What does the starting design look like, and how does it sit on its target? The target is a two-component response regulator from Allomuricauda, a member of a family of bacterial signalling proteins switched by phosphorylation. The binder is a minibinder of 64 residues.

Target sequence: MPKVKKLKSVLLIDDDEVTNYINTIILKKAGCFQEIHAYRDGRAALNFLSELIEKRKQLPEILLLDVNMPKMSGWEFMEEYGQLDRHYLQHTMVIMLSMSLNPDDQLKLVEYDLVKGFKNKPLSEETVHGLVEEYLLNKESHQS

Starting binder sequence: MSEEIKKKIYEYAREVAEAVINGNYKEKAPEIYEKVEKLSENGSSEPIKLYRKMLLDLLKRLDQ

Here is the predicted structure of the unmutated complex.
Amino acid sequence: MPKVKKLKSVLLIDDDEVTNYINTIILKKAGCFQEIHAYRDGRAALNFLSELIEKRKQLPEILLLDVNMPKMSGWEFMEEYGQLDRHYLQHTMVIMLSMSLNPDDQLKLVEYDLVKGFKNKPLSEETVHGLVEEYLLNKESHQS
Amino acid sequence: MSEEIKKKIYEYAREVAEAVINGNYKEKAPEIYEKVEKLSENGSSEPIKLYRKMLLDLLKRLDQ
């Protein structure tokens, strides 16, 4: 039997409809999540997260956030996200998605301790499985 | 835009939609995107716009 562990949910934020839909298909095929939440609007995603916190519910374990969004960039999203109740944020692994390496984006990783890394677009099942494995390893290290 | 070019764009979109379903999207999509870009005249973004629309429509049908 494969040992793919299922997490509760993943949140995908990308304003591009085609890319958002393709990545949703890839997330479904990876089979690692009970729920997939996909938003094309950072404000709508922030409202979703705020509602979960108000209901005292767990946030998605993995957050995939596009850097280059025209109305609210991924970094602008992170500024508001970081003001949410830190108790709920500590269990979410935030991964920025980008088409290419940008030295300025690499410097922002140092500034935003809530962001755990970058992955290149497009996603793949391999990338998704690797993120889940990375999440689980971080959880194990905190338990040891 | 000619019907011949529109047909080529549709065929390219179909290739990528199948690649998404088959799990080799990461390898196929950049190659196909470049081919669609080469169908542009005078720097027009119309071939890319049509390609992306066709791709989305195809993916929605296949994702049933």
């Amino acid at each position: 039997m494969p040992k793919v562990k299922k997490l509760k949910s993943v949140l995908l934020i990308d304003d591009d409809e085609v890319t958002n839909y393709i990545n949703t298909i890839i997330l479904k095929k990876a089979g690692c999540f009970q729920e997939i939440h996909a938003y094309r609007d950072g404000r709508a995603a922030l409202n979703f997260l705020s509602e979960l916190i108000e209901k005292r519910k767990q946030l998605p374990e993995i957050l995939l956030l596009d850097v280059n969004m025209p109305k609210m960039s991924g970094w602008e999203f992170m500024e508001e996200y970081g003001q949410l109740d830190r108790h709920y944020l500590q269990h979410t692994m935030v991964i920025m998605l980008s088409m290419s390496l940008n030295p300025d984006d690499q410097l922002k990783l140092v500034e935003y301790d809530l962001v755990k890394g970058f992955k290149n677009k497009p996603l793949s099942e391999e990338t998704v499985h690797g993120l889940v494995e990375e999440y689980l390893l971080n959880k194990e290290s905190h338990q040891s | 835009m000619s019907e011949e070019i529109k047909k080529k764009i549709y065929e390219y979109a179909r290739e990528v939609a199948e690649a998404v379903i088959n799990g080799n999207y990461k390898e196929k999509a950049p190659e196909i995107y470049e081919k669609v870009e080469k169908l542009s005249e005078n720097g027009s973004s119309e071939p890319i716009k049509l390609y992306r629309k066709m791709l989305l429509d195809l993916l929605k049908r296949l994702d049933q």

The binder lays three helices against a target surface made of one helix, running from Glu17 to Lys29, and nearby loops that contribute Asp16 and the stretch from Pro122 to Ser124. The binder's third helix supplies most of the contacts. Its Leu55, Leu56 and Leu59 cover Val18, Tyr21, Ile22 and Ile25 of the target, while Arg52, Lys60 and Asp63 form salt bridges with target Asp16, Glu17 and Lys28. On the other helices, binder Val20 packs on Ile22 and Ile25, and binder Tyr25 reaches Ile22, Ile26 and Pro122.

The structures and outcomes here all come from a structure prediction model, and no experiment has checked them. Each mutant below carries one mutation in the parent sequence, meaning the best design so far.

## Arg52Phe

What happens when binder Arg52, on the third helix, becomes phenylalanine? The arginine forms a salt bridge with target Asp16 and packs on Val18.

Result: The mutant is predicted to bind far worse, so the parent sequence keeps Arg52. The model finds no placement it trusts, which leaves no new contacts to read. A likely reason is that phenylalanine, neither charged nor polar, suits a place beside an acidic residue poorly.

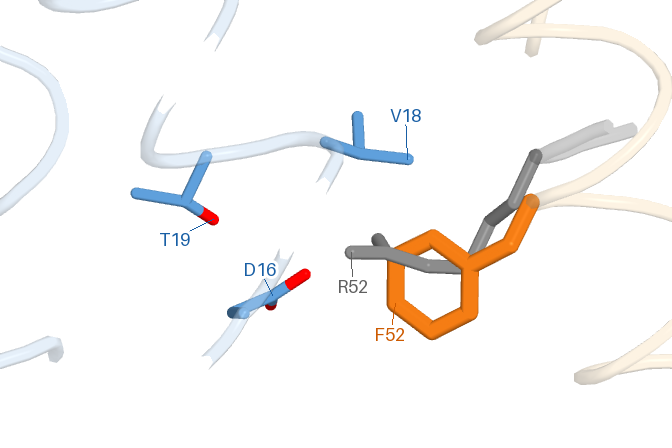
Close-up of Arg52Phe, with the old side chain in gray, the new one in orange, and target residues Asp16, Val18 and Thr19 in blue. Dashes in these pictures mark polar contacts in a single prediction; the text follows the consensus of the predictions, so the two can differ.

## Lys26Phe

Can an aromatic ring do more than a lysine at the edge of the interface? Binder Lys26, on the second helix, lies against target Pro122, and this mutation makes it phenylalanine.

Result: The mutation is predicted to be neutral, and Lys26 stays. Phe26 makes only slight contact with Pro122, Leu123 and Ser124 of the target. The extra aromatic surface probably gains little because so little of it is in close contact.

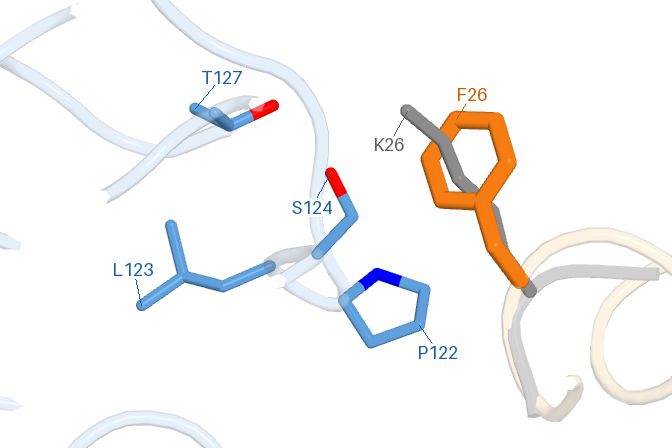
Close-up of Lys26Phe near target residues Pro122, Leu123, Ser124 and Thr127.

## Lys26Ala

What if the same lysine is cut back to alanine instead? The starting point is again Lys26 resting on target Pro122.

Result: Computed binding goes up, and Ala26 joins the parent sequence. The small side chain still packs on Pro122, although binder Asp63 no longer packs on target Ile25. Perhaps a short, nonpolar residue is enough beside a proline, with no need for a long charged chain.

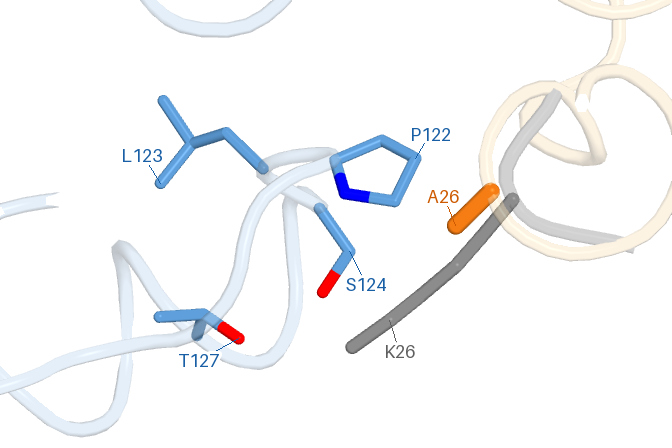
Close-up of Lys26Ala near target residues Pro122, Leu123, Ser124 and Thr127.

## Leu59Ala

How much does the bulk of binder Leu59 matter? This third-helix leucine packs on target Tyr21, Ile22 and Ile25, and the mutation trims it to alanine.

Result: Predicted binding is about the same, so Leu59 remains in the parent sequence. Ala59 touches only Tyr21, but other binder residues add contacts: Pro30 with Pro122, Leu55 with Ile22, and Asp63 with Ile25. These gains may offset the packing lost with the larger side chain.

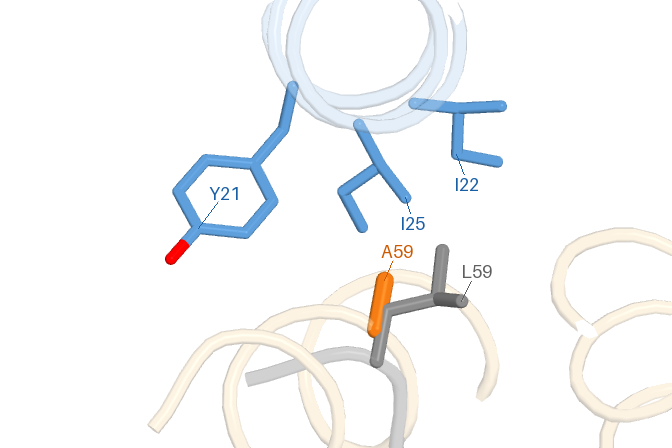
Close-up of Leu59Ala near target residues Tyr21, Ile22 and Ile25.

## Ile21Ala

Does the side chain of binder Ile21 contribute anything? This first-helix residue is listed with a single contact, a hydrogen bond from its backbone to target Lys29, and the mutation to alanine leaves that backbone in place.

Result: The mutant is predicted to bind worse, and Ile21 is kept. The hydrogen bond to Lys29 survives, so the listed contacts do not explain the drop. The smaller side chain may simply offer less nonpolar surface.

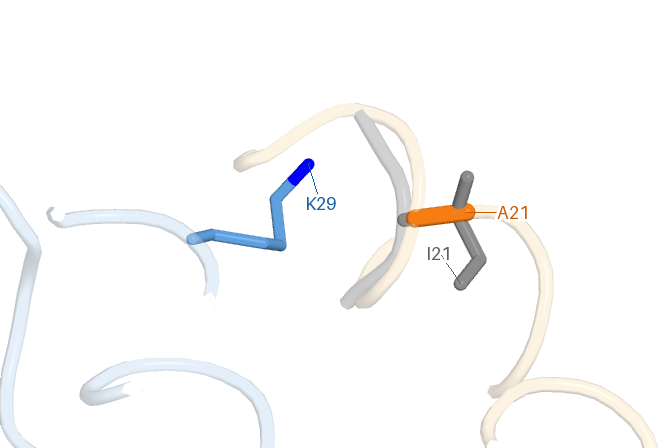
Close-up of Ile21Ala near target residue Lys29.

## Leu56Ile

Is one branched, nonpolar side chain as good as another at binder position 56? Leu56 sits on the third helix and packs on target Glu17, Val18 and Tyr21; here it becomes isoleucine.

Result: The swap is predicted to be deleterious, and Leu56 stays. Ile56 touches the same three residues, but binder Lys60 loses its salt bridge with Glu17 and Asp63 stops packing on Tyr21. Since the two side chains are equal in size, their different shapes may be what disturbs these neighbors.

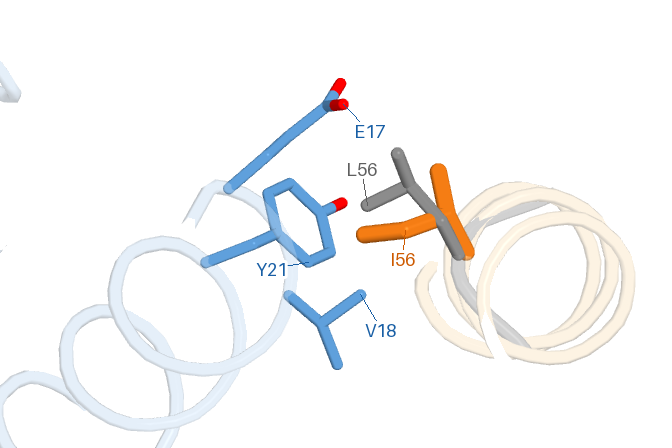
Close-up of Leu56Ile near target residues Glu17, Val18 and Tyr21.

## Leu59His

Can binder position 59 take a polar ring? Leu59 packs on target Tyr21, Ile22 and Ile25, and the mutation replaces it with histidine.

Result: Computed binding goes down sharply, and the parent sequence is unchanged. The predicted position of the mutant is too uncertain to give a reliable list of contacts. A polar side chain is probably a poor match for the two isoleucines.

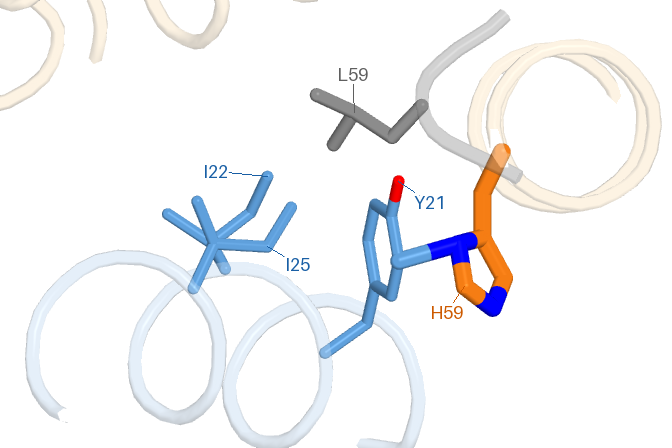
Close-up of Leu59His near target residues Tyr21, Ile22 and Ile25.

## Tyr25His

Would a smaller, more polar ring serve at binder position 25? Tyr25, on the second helix, packs on target Ile22 and Pro122 in the parent sequence, and this mutation turns it into histidine.

Result: Predicted binding is weaker, so Tyr25 is retained. His25 packs on Ile26 and Pro122, and its side chain hydrogen-bonds to the backbone of target Leu123; binder Asp63 also regains packing on Ile25. The new hydrogen bond does not appear to make up for the loss of tyrosine's larger aromatic surface.

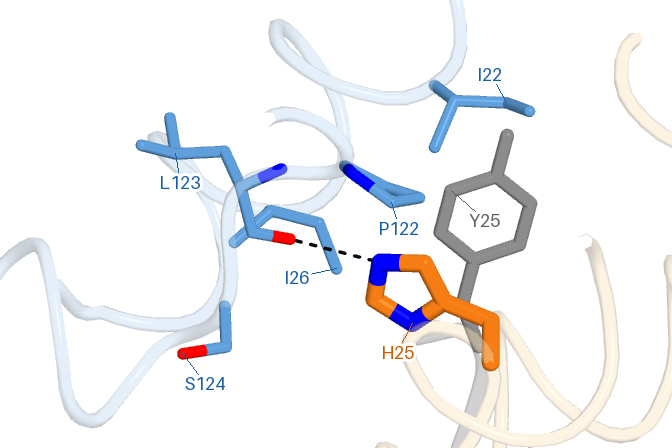
Close-up of Tyr25His near target residues Ile22, Ile26, Pro122, Leu123 and Ser124.

## Leu56Ala

What if binder Leu56 loses most of its side chain? The leucine packs on target Glu17, Val18 and Tyr21, and alanine takes its place.

Result: The mutant is predicted to bind far worse, and Leu56 stays put. The model cannot place this binder with confidence, so its contacts go unread. Alanine probably leaves too little nonpolar surface here.

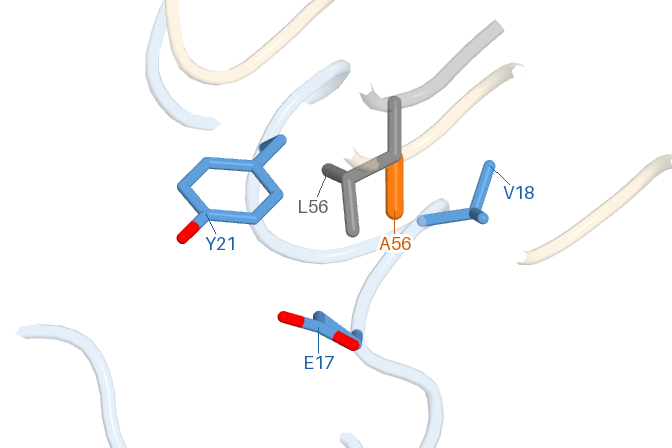
Close-up of Leu56Ala near target residues Glu17, Val18 and Tyr21.

## Leu59Lys

How does binder position 59 respond to a long, charged side chain? Leu59 still packs on target Tyr21, Ile22 and Ile25 before the mutation to lysine.

Result: The mutation is predicted to be strongly deleterious, and it is not kept. Once more no trustworthy arrangement emerges. A positive charge is likely to be unwelcome against a largely nonpolar patch.

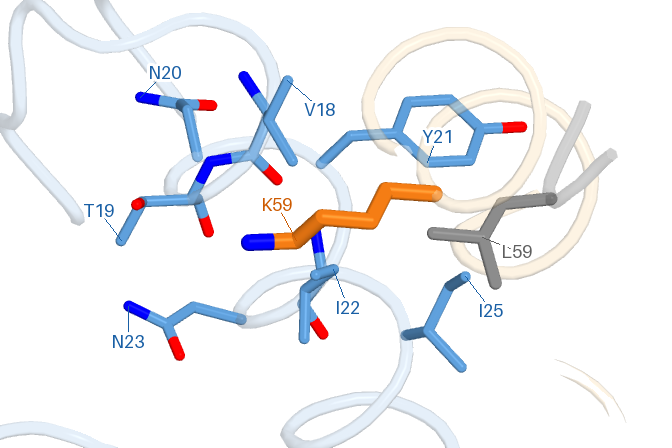
Leu59Lys laid onto the earlier design's pose, near target residues Val18, Thr19, Asn20, Tyr21, Ile22, Asn23 and Ile25.

## Ile21Phe

What does a larger, aromatic side chain do at binder position 21? Ile21 has its backbone hydrogen bond to target Lys29 but no listed side-chain contact, and it now becomes phenylalanine.

Result: The mutant is predicted to bind better, and Phe21 enters the parent sequence beside Ala26. The backbone hydrogen bond remains and the new ring packs on target Ile25, while binder Lys60 loses its salt bridge with Glu17. The added nonpolar contact probably outweighs that loss.

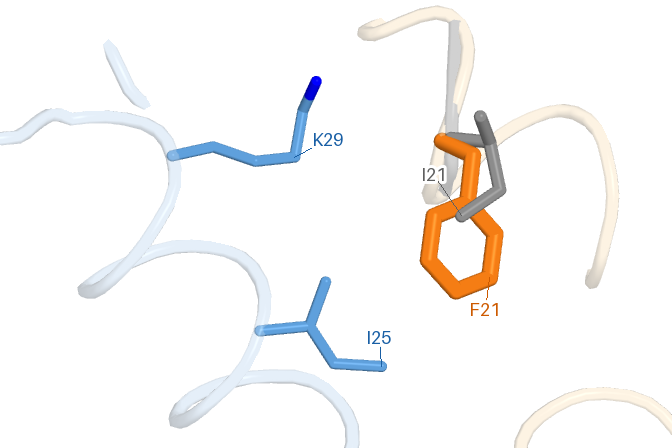
Close-up of Ile21Phe near target residues Ile25 and Lys29.

## Leu56Glu

Can binder position 56 carry a negative charge? Leu56 packs on target Glu17, Val18 and Tyr21, and the mutation makes it glutamate.

Result: Computed binding falls by a large margin, so Leu56 is kept. Glu56 lies close to target Glu17, which has the same charge. Repulsion between the two, along with the loss of a nonpolar side chain, is the likely cause.

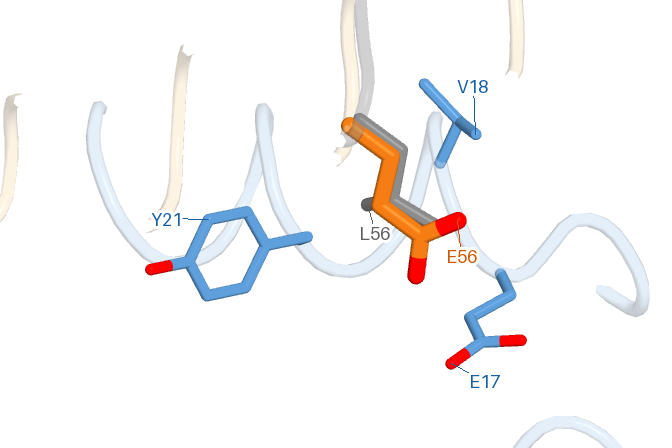
Close-up of Leu56Glu near target residues Glu17, Val18 and Tyr21.

## Lys60Ser

Is a short polar residue enough at binder position 60? Lys60, on the third helix, packs on target Tyr21 in the current parent sequence, and it is replaced by serine.

Result: The mutation is predicted to be deleterious, and Lys60 remains. Ser60 makes only marginal contact with Tyr21. Its side chain is probably too short to replace the packing of the long lysine.

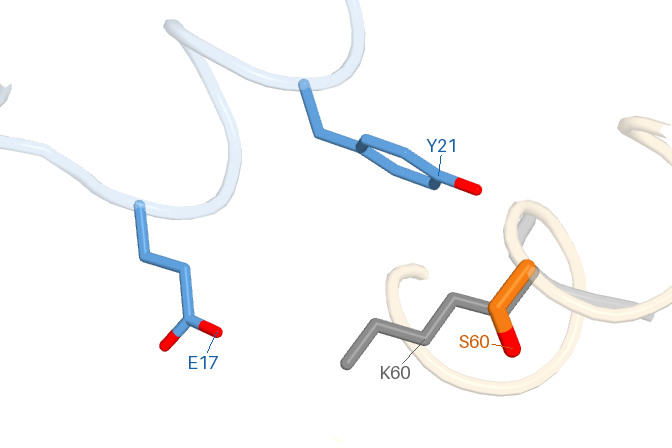
Close-up of Lys60Ser near target residues Glu17 and Tyr21.

## Leu56Ala, with Phe21 in place

Does the parent sequence tolerate alanine at position 56 now that it carries Phe21? Leu56 has the same contacts as before, with target Glu17, Val18 and Tyr21.

Result: Predicted binding is again far weaker, and the leucine stays. This time the contacts can be read: Ala56 has little more than a light touch on Val18. That fits the idea that the position needs a larger nonpolar side chain.

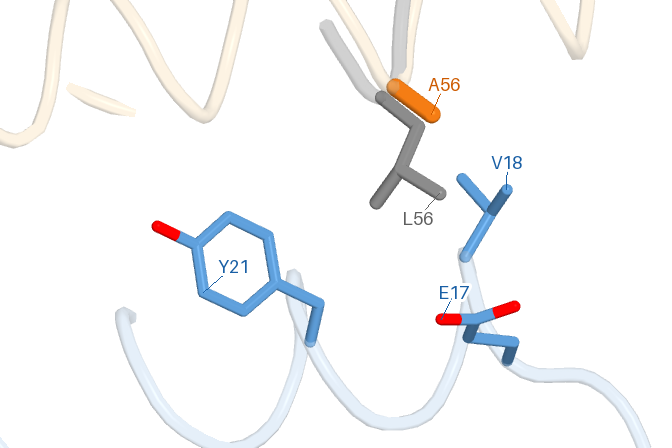
Close-up of Leu56Ala in the Phe21 parent sequence, near target residues Glu17, Val18 and Tyr21.

## Leu55Trp

Is there space for a much bigger side chain at binder position 55? Leu55, on the third helix, packs on target Val18, and the mutation installs tryptophan.

Result: The mutant is predicted to bind far worse, and Leu55 is retained. No dependable binding position is predicted, so the contacts offer no explanation. Tryptophan's size may be the problem.

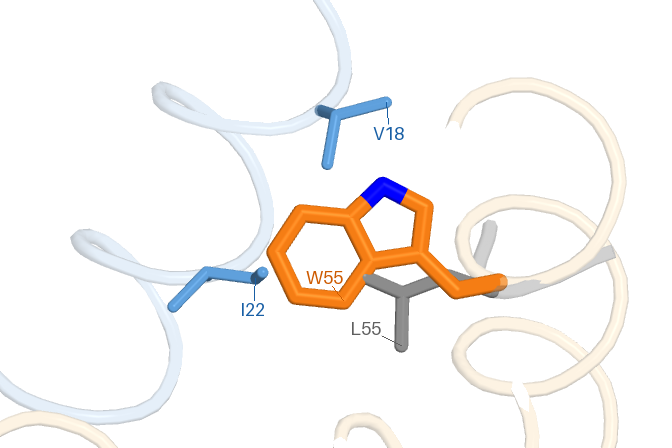
Close-up of Leu55Trp near target residues Val18 and Ile22.

## Arg52Ile

Could binder position 52 work through nonpolar packing alone? Arg52 pairs with target Asp16 and packs on Val18, and isoleucine now replaces it.

Result: The change is predicted to be highly deleterious, so Arg52 stays. Ile52 grazes Val18 and has no listed contact with Asp16. As with phenylalanine, a side chain without polarity seems ill suited to this spot.

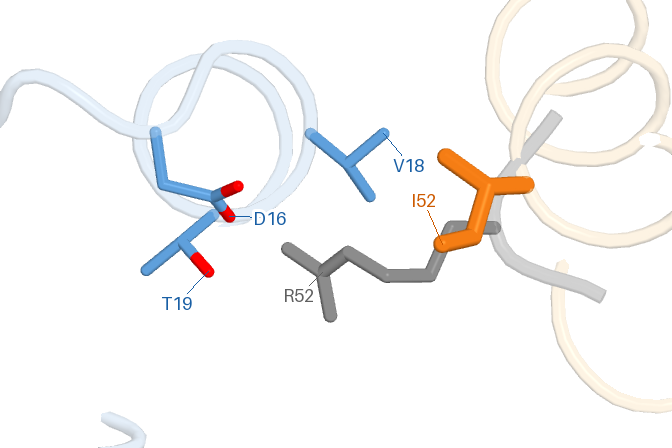
Close-up of Arg52Ile near target residues Asp16, Val18 and Thr19.

## Asp63Leu

What if binder Asp63, on the third helix, gives up its charge? It hydrogen-bonds to target Tyr21 and packs on Tyr21 and Ile25, and the mutation makes it leucine.

Result: Predicted binding is weaker, and Asp63 is kept. Leu63 still packs on both residues, and binder Lys60 regains its salt bridge with Glu17, but the hydrogen bond to Tyr21 is gone. Losing that polar contact is the likeliest reason.

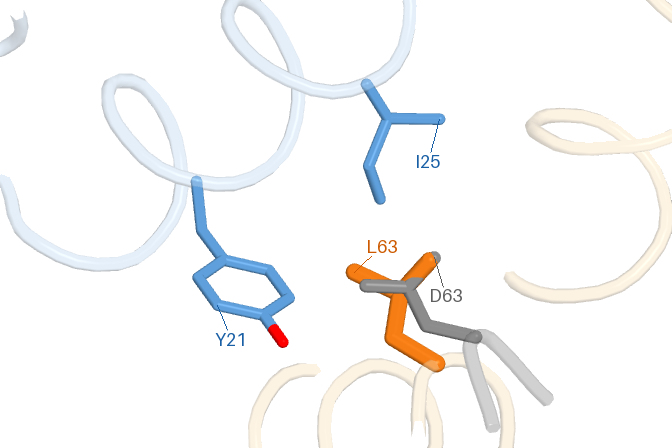
Close-up of Asp63Leu near target residues Tyr21 and Ile25.

## Arg52Asn

Must binder position 52 be charged, or is it enough to be polar? Arg52 has its salt bridge with target Asp16 and its packing on Val18, and asparagine keeps polarity without charge.

Result: The mutation is predicted to be neutral, and the parent sequence keeps Arg52. Asn52 packs on Val18 but loses the salt bridge. Polarity may therefore matter more here than a full positive charge.

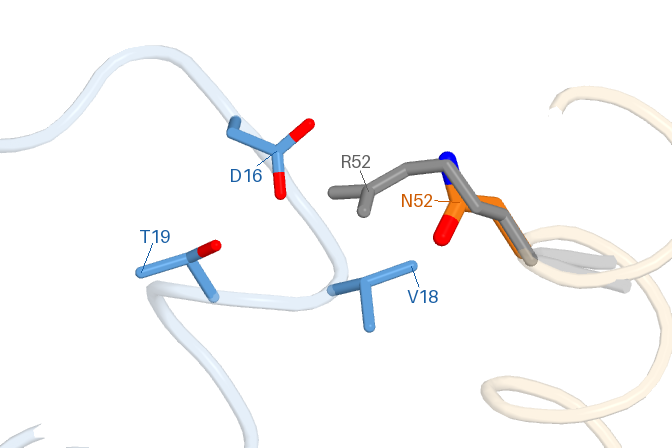
Close-up of Arg52Asn near target residues Asp16, Val18 and Thr19.

## Leu59Ala, with Phe21 in place

Does trimming binder Leu59 play out differently beside Phe21? In this parent sequence the leucine packs on target Tyr21 and Ile22, and it is again cut to alanine.

Result: The mutant is predicted to bind better, and Ala59 is carried forward with Ala26 and Phe21. Ala59 packs on Tyr21 alone, while binder Leu55 gains contact with Ile22. Phe21 may already supply enough nonpolar surface for the smaller residue to suffice.

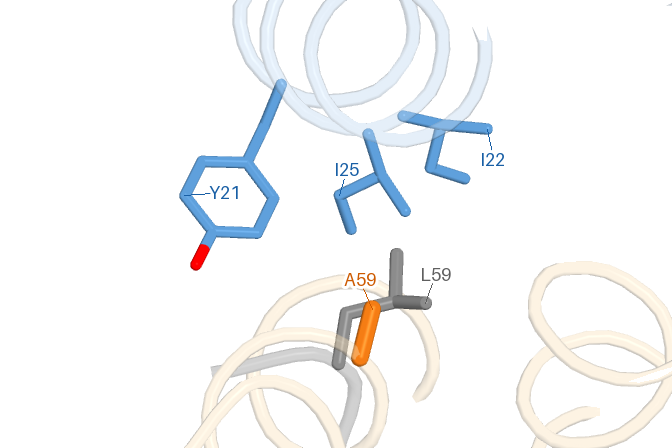
Close-up of Leu59Ala in the Phe21 parent sequence, near target residues Tyr21, Ile22 and Ile25.

## What does this target want from a binder?

The best design overall combines Lys26Ala, Ile21Phe and Leu59Ala, and is predicted to bind far better than the starting design.

Final binder sequence: MSEEIKKKIYEYAREVAEAVFNGNYAEKAPEIYEKVEKLSENGSSEPIKLYRKMLLDLAKRLDQ

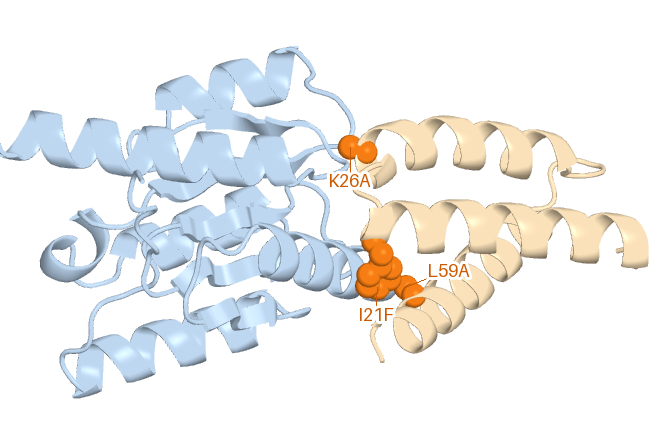
The whole final complex, with the target in pale blue, the binder in pale orange, and the side chains that differ from the start as orange spheres.

The predictions favor a nonpolar center with polar residues around it. Binder position 56 is the most demanding: it calls for leucine against target Val18 and Tyr21, since isoleucine is worse and alanine or glutamate far worse. Position 55 also favors leucine over tryptophan. Position 21 rewards a large aromatic side chain that reaches Ile25, and position 25 prefers tyrosine to histidine.

Small residues have their place too. Alanine beats both lysine and phenylalanine at position 26, beside Pro122. At position 59 it is neutral with Ile21 but favorable with Phe21, so its value seems to depend on its surroundings; histidine and lysine are best avoided there.

Around this center, position 52 should stay polar near Asp16: arginine and asparagine score alike, while phenylalanine and isoleucine are strongly disfavored. Position 60 favors a long lysine that can lie along Tyr21 and, in the final model, pair with Glu17. Position 63 favors aspartate, which hydrogen-bonds to Tyr21, over leucine. Binder Val20 and Pro30 also touch the target in the final model, but neither is varied, so their importance remains open.